# Reshaping a nanobody against an ankyrin repeat protein

The target was an ankyrin repeat domain-containing protein from Flavobacteriales, possibly a single domain of a longer chain. Its binding site was mostly helical, with adjoining loops, and mixed hydrophobic, polar and charged side chains.

Target sequence: MKNLIFLLFVSQFAFASINLNSNNSVEELMLKSIKSNNLDEVKKLLSSRKLSARSVIDGKPLLVHAVLNDNANVVNLLIRYGAQPFTDICSEGLNAMEWSIKSNSYFARAELIVIKILHN

Starting nanobody: QVQLQESGGGLVQAGGSLRLSCAASGTSNTLKVMGWYRQAPGKERELVAGIKDDGTTKYADSVKSRFTISRDNAKNTVYLQMNSLKPEDTAVYYCAALLDIPTFLFYWGQGTQVTVSS

Residues are numbered sequentially along each chain, without an antibody numbering scheme. All structures and binding effects were computed, and none was tested experimentally. Each trial applied one or more swaps to the running best, beginning with the starting nanobody.

## 1. Lys52→Thr

Lys52→Thr, in CDR2, was predicted to stabilize the complex. Lysine had rested against the target's Tyr106 and Phe107, while threonine kept only Phe107, and the binder's Asp100 lost a salt bridge to target Arg109. These losses did not explain the gain, though a compact, uncharged residue may have suited the aromatic surface. The swap was kept.

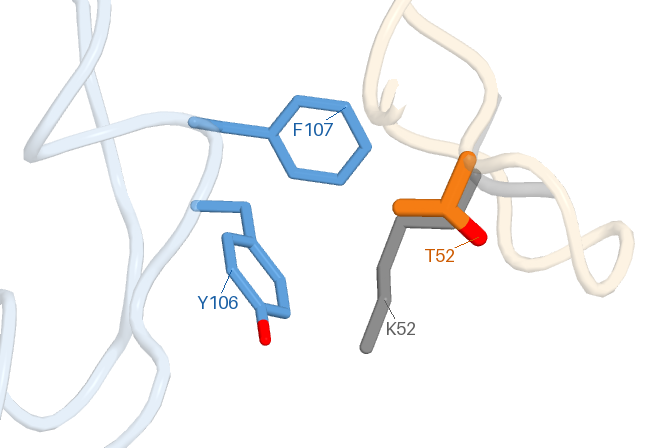
Lys52→Thr beside target Tyr106 and Phe107, with the old side chain gray, the new one orange and target residues blue. Only one of the repeated predictions is pictured each time, with dashes for its possible hydrogen bonds; the text counts only contacts that most of the models share.

## 2. Thr103→Ser

With Thr103→Ser in place, the modeled binder roughly matched the running best. Neither side chain made lasting contact with the target from this CDR3 position, so the missing methyl group probably mattered little. Threonine stayed.

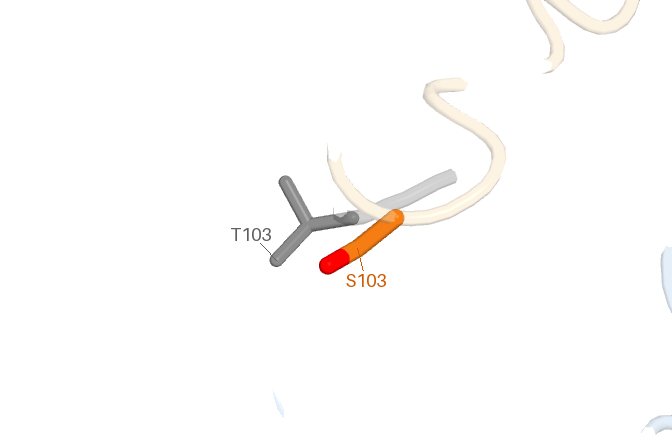
Thr103→Ser, with the old binder overlaid on the new pose and no target residue near enough to draw.

## 3. Gly50→Ile, Ile51→Leu and Phe106→Met

The modeling suggested that Gly50→Ile, Ile51→Leu and Phe106→Met together greatly loosened binding. In CDR2, Gly50 and Ile51 had grazed target Phe107, while the binder's Phe106, in CDR3, had covered target Ala110, Ile113 and Val114. The variant could not be placed reliably, and no single swap could be blamed. All were discarded.

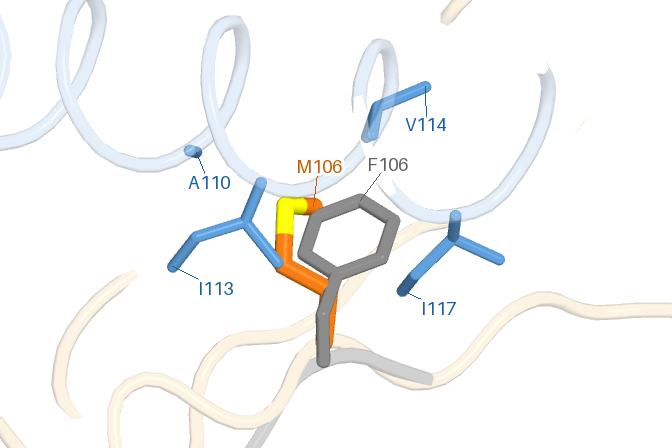
Phe106→Met near target Ala110, Ile113, Val114 and Ile117, with the variant overlaid on the earlier pose.

## 4. Thr52→Asp

The predicted outcome of Thr52→Asp was a much less stable complex. Threonine had lain against target Phe107, but aspartate yielded no dependable binding arrangement. Its short side chain would hold a charge close to the ring, probably at a cost in lost hydration that the original, longer lysine could avoid. Threonine remained.

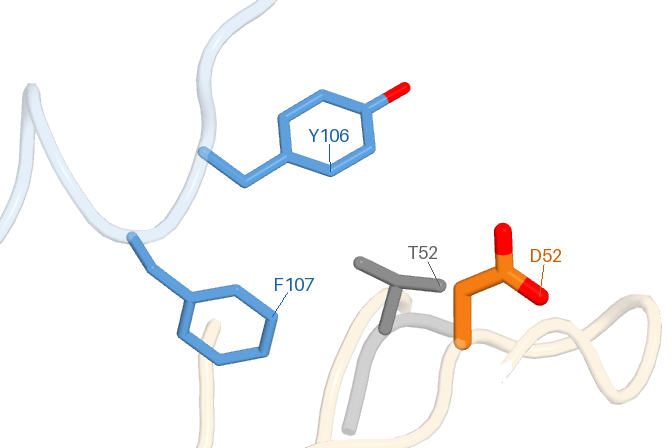
Thr52→Asp beside target Tyr106 and Phe107.

## 5. Thr56→Ala, Lys58→Ser and Tyr59→His

With Thr56→Ala, Lys58→Ser and Tyr59→His in CDR2, the binder was predicted to underperform the running best. Lys58 had hydrogen-bonded to the target's Asn69 backbone and Asn71, and leaned on Asp70 and Phe107. Serine retained only Phe107.

Position 56 skimmed that same ring before and after, while position 59 went from a faint contact with target Asn37 to a backbone hydrogen bond. Losing lysine's reach was a plausible cause, though it was not isolated. The set was dropped.

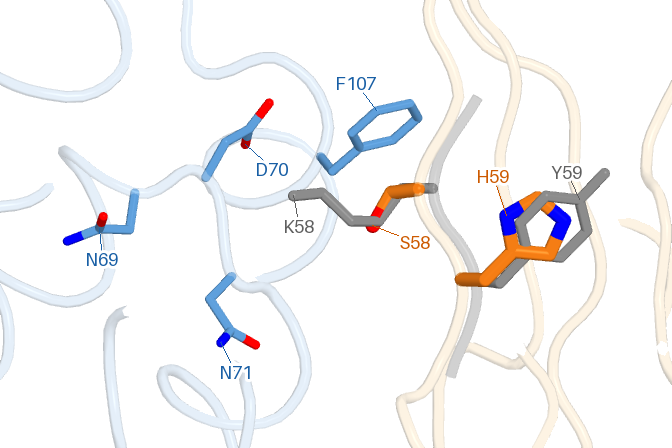
Lys58→Ser and Tyr59→His, with target Asn69, Asp70, Asn71 and Phe107.

## 6. Gly50→Trp, Thr52→Leu and Phe106→Leu

The model indicated that Gly50→Trp, Thr52→Leu and Phe106→Leu sharply weakened binding. Gly50 had brushed target Phe107, Thr52 had sat against it, and the binder's Phe106 had met target Ala110, Ile113 and Val114. No trustworthy complex emerged. Crowding around Phe107 was one possibility, but the swaps' effects could not be separated, and none was retained.

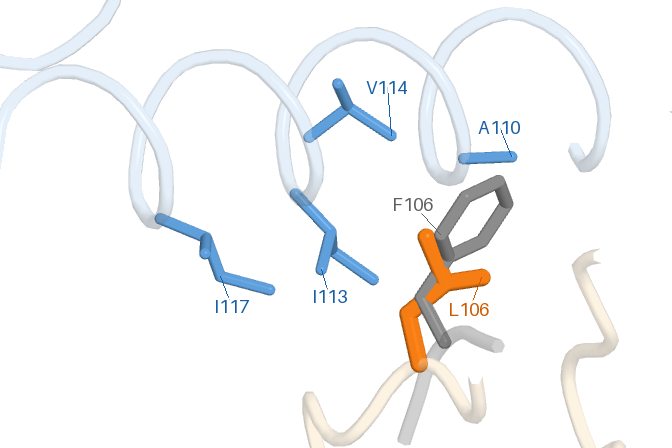
Phe106→Leu near target Ala110, Ile113, Val114 and Ile117.

## 7. Lys32→Ile

Lys32→Ile, in CDR1, was predicted to destabilize the complex. Both residues lay against target Tyr106, so the contacts did not explain the decline. Lysine's flexible chain or positive charge may have suited the ring better than a branched hydrocarbon. Lysine stayed.

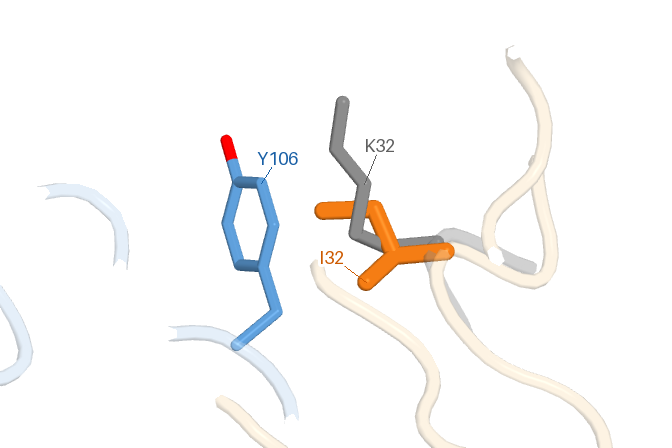
Lys32→Ile beside target Tyr106.

## 8. Val33→Glu

With Val33→Glu in place, the modeled binder fell far short of the running best. Valine, in CDR1, had nestled against target Tyr106 and Phe107, whereas the glutamate variant had no convincing placement. A larger, charged group probably fitted poorly against these rings. The swap was rejected.

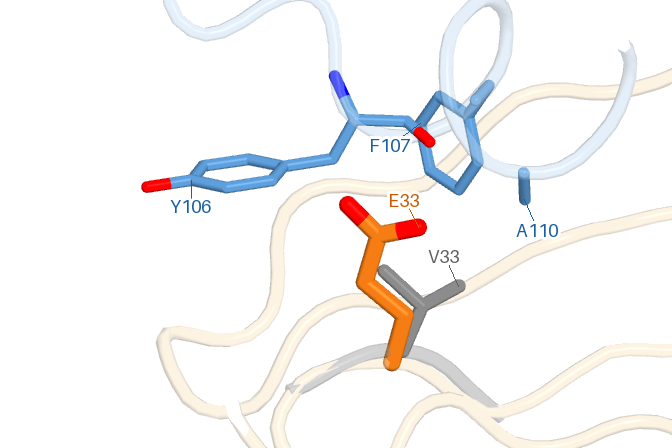
Val33→Glu near target Tyr106, Phe107 and Ala110, with the variant overlaid on the earlier pose.

## 9. Gly50→Arg

The modeling suggested that Gly50→Arg loosened binding severely. Glycine had made only glancing contact with target Phe107, and arginine left the binding arrangement uncertain. This swap isolated position 50. Together with the variants carrying isoleucine or tryptophan there, it suggested little room for a bulky side chain. Glycine remained.

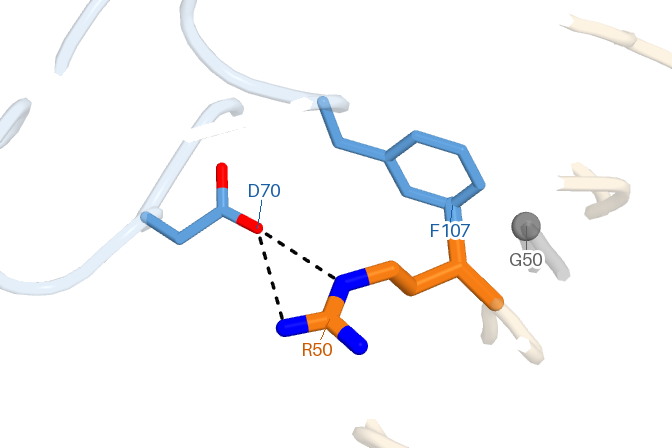
Gly50→Arg near target Asp70 and Phe107.

## 10. Pro102→Ser

The computed outcome of Pro102→Ser was a more stable complex. Proline had made no persistent target contact, and serine only grazed target Arg109, but the surrounding CDR3 contacts changed. The binder's Leu98 gained target Ala110 and its Ile101 gained target Asn104 and Tyr106, while its Phe104 left target Arg109.

Proline restricts the backbone, so removing it may have let the loop settle more favorably. The swap was carried forward.

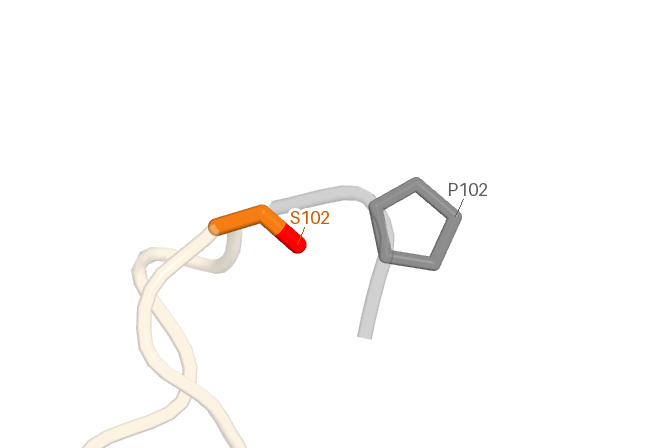
Pro102→Ser, with the old binder overlaid on the new pose and no target residue within drawing range.

## 11. Val33→Ala

With Val33→Ala in place, the binder was predicted to outperform the running best. Alanine kept valine's contact with target Tyr106 but gave up Phe107, which the binder's Leu47 now reached. Binder Leu98 moved from target Ala110 to Arg109, and binder Asp100 gained a hydrogen bond to target Tyr106. The framework's Tyr37 lost one to target Glu111.

A smaller nonpolar side chain may have allowed neighboring residues to fit more closely. Alanine joined the running best.

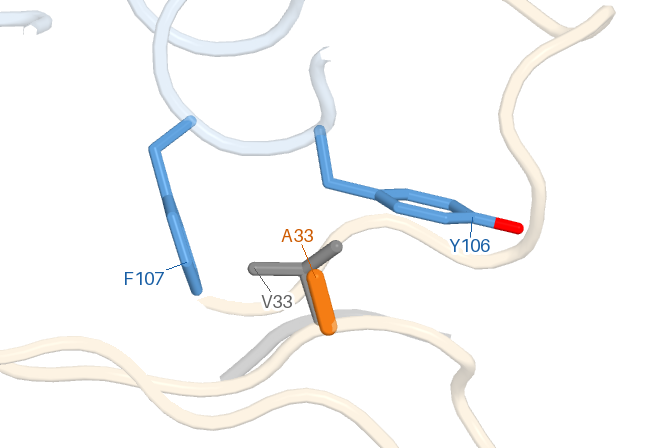
Val33→Ala beside target Tyr106 and Phe107.

## 12. Gly50→Trp, Ile51→Tyr and Thr56→Leu

The model suggested that Gly50→Trp, Ile51→Tyr and Thr56→Leu greatly weakened binding. All three original residues had lightly touched target Phe107, and their larger replacements gave no credible complex. This was consistent with limited space at position 50, although the other swaps could have contributed. None was kept.

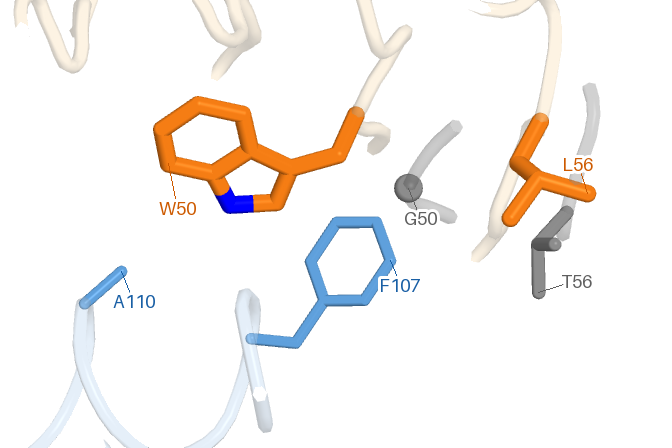
Gly50→Trp and Thr56→Leu, with target Phe107 and Ala110.

## 13. Phe104→Leu

Phe104→Leu left the predicted stability essentially unchanged. Leucine preserved this CDR3 position's contact with target Ile113, and the binder's Ile101 gained a contact with target Ser100. A nonpolar side chain apparently sufficed without an aromatic ring. The running best stood.

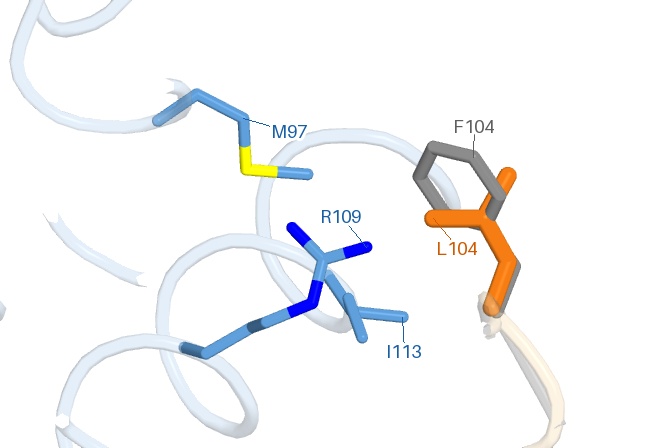
Phe104→Leu near target Met97, Arg109 and Ile113.

## 14. Lys58→Asp

With Lys58→Asp in place, the modeled binder did far worse than the running best. Lysine had hydrogen-bonded to the target's Asn69 backbone and Asn71 while lying against Asp70 and Phe107. The variant had no reliable placement. Aspartate, like serine, lacked lysine's reach, and its negative charge may also have repelled Asp70. Lysine was retained.

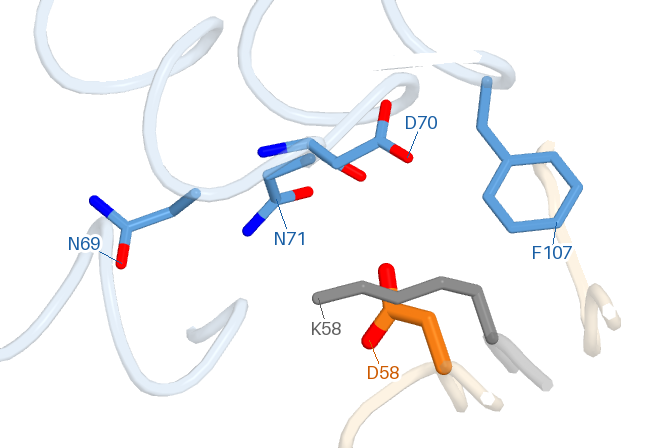
Lys58→Asp near target Asn69, Asp70, Asn71 and Phe107.

## 15. Phe106→Ile

The modeled complex suggested that Phe106→Ile made little difference to binding. Isoleucine kept target Ala110 and exchanged Val114 for Ile113. Binder Ala33 regained target Phe107, binder Leu98 returned from target Arg109 to Ala110, and binder Asp100 lost its hydrogen bond to target Tyr106. These changes may have offset one another, and the swap was not adopted.

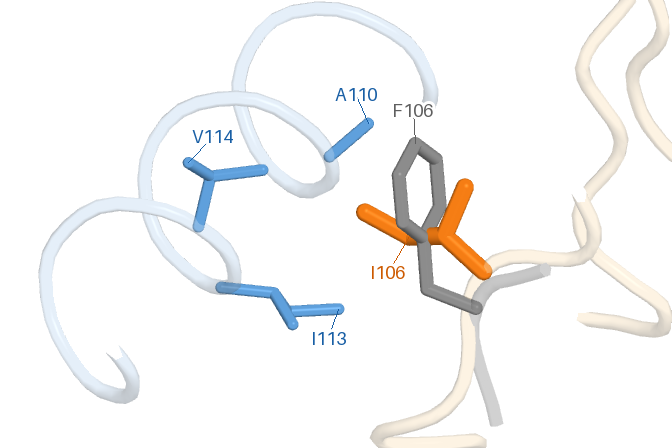
Phe106→Ile beside target Ala110, Ile113 and Val114.

## 16. Tyr59→Gly, Phe104→Leu and Phe106→Ile

Together, Tyr59→Gly, Phe104→Leu and Phe106→Ile were predicted to stabilize the complex. Gly59 preserved the backbone hydrogen bond to target Asn37, which needed no tyrosine ring. Leu104 shifted from target Ile113 to Lys116, while Ile106 kept target Ala110 and traded Val114 for Ile113.

Binder Ala33 gained target Phe107, but binder Leu98 left target Arg109. Hydrogen bonds from binder Lys58 and Asp100 to target Asn71 and Tyr106, respectively, also disappeared.

Each CDR3 swap had been roughly neutral alone, and Tyr59→Gly was never tried separately, so the gain could have come from glycine or from the combination. All three were kept.

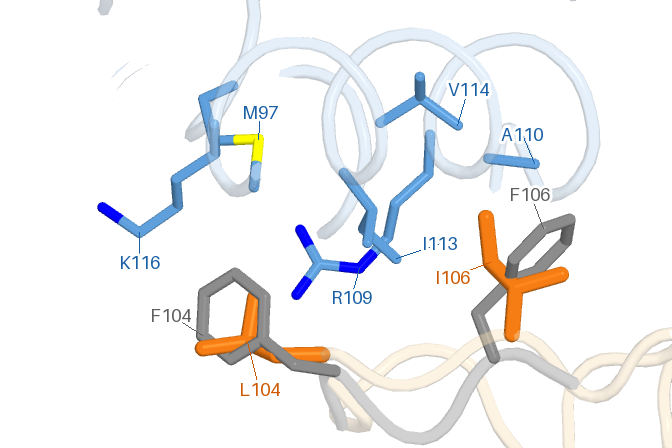
Phe104→Leu and Phe106→Ile, with target Met97, Arg109, Ala110, Ile113, Val114 and Lys116.

## The resulting design

The best design overall came from trial 16 and carried Val33→Ala, Lys52→Thr, Tyr59→Gly, Pro102→Ser, Phe104→Leu and Phe106→Ile. It was predicted to bind far better than the starting nanobody, with a confidently modeled interface.

Final sequence: QVQLQESGGGLVQAGGSLRLSCAASGTSNTLKAMGWYRQAPGKERELVAGITDDGTTKGADSVKSRFTISRDNAKNTVYLQMNSLKPEDTAVYYCAALLDISTLLIYWGQGTQVTVSS

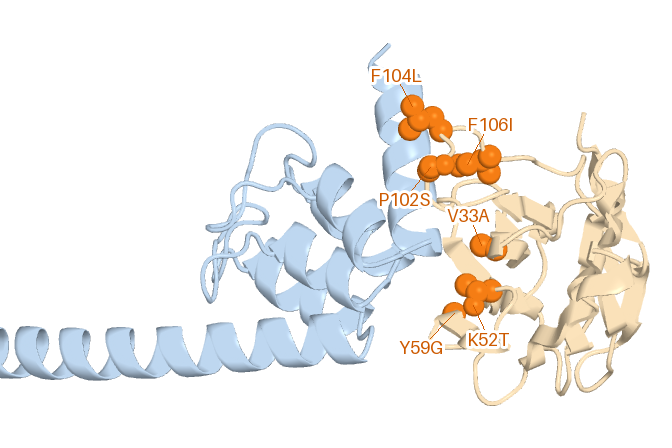
The whole final complex, with the target pale blue, the binder pale orange and side chains that differ from the start shown as orange spheres.

## What this target wants from a binder

Around the target's Tyr106 and Phe107, the predictions favored lysine at binder position 32 and small, uncharged residues nearby: alanine at 33, glycine at 50 and threonine at 52. They also favored lysine at 58, reaching the target's Asn69 and Asp70. Position 59 bonded to target Asn37 through its backbone and tolerated glycine.

In CDR3, the models preferred serine to proline at 102 and accepted aliphatic residues at 104 and 106, against target Lys116, Ala110 and Ile113. Binder Leu98 and Ile101 added nonpolar contacts, and binder Ile101 and Thr103 formed backbone hydrogen bonds with target Arg109. The framework also contributed, although it was never varied: Tyr37 and Arg45 paired with target Glu111, Glu44 met target Arg80, and Leu47 touched target Ala72, Asn73 and Phe107.

Above all, the predictions argued against bulk at binder position 50 and acidic side chains at 33, 52 or 58.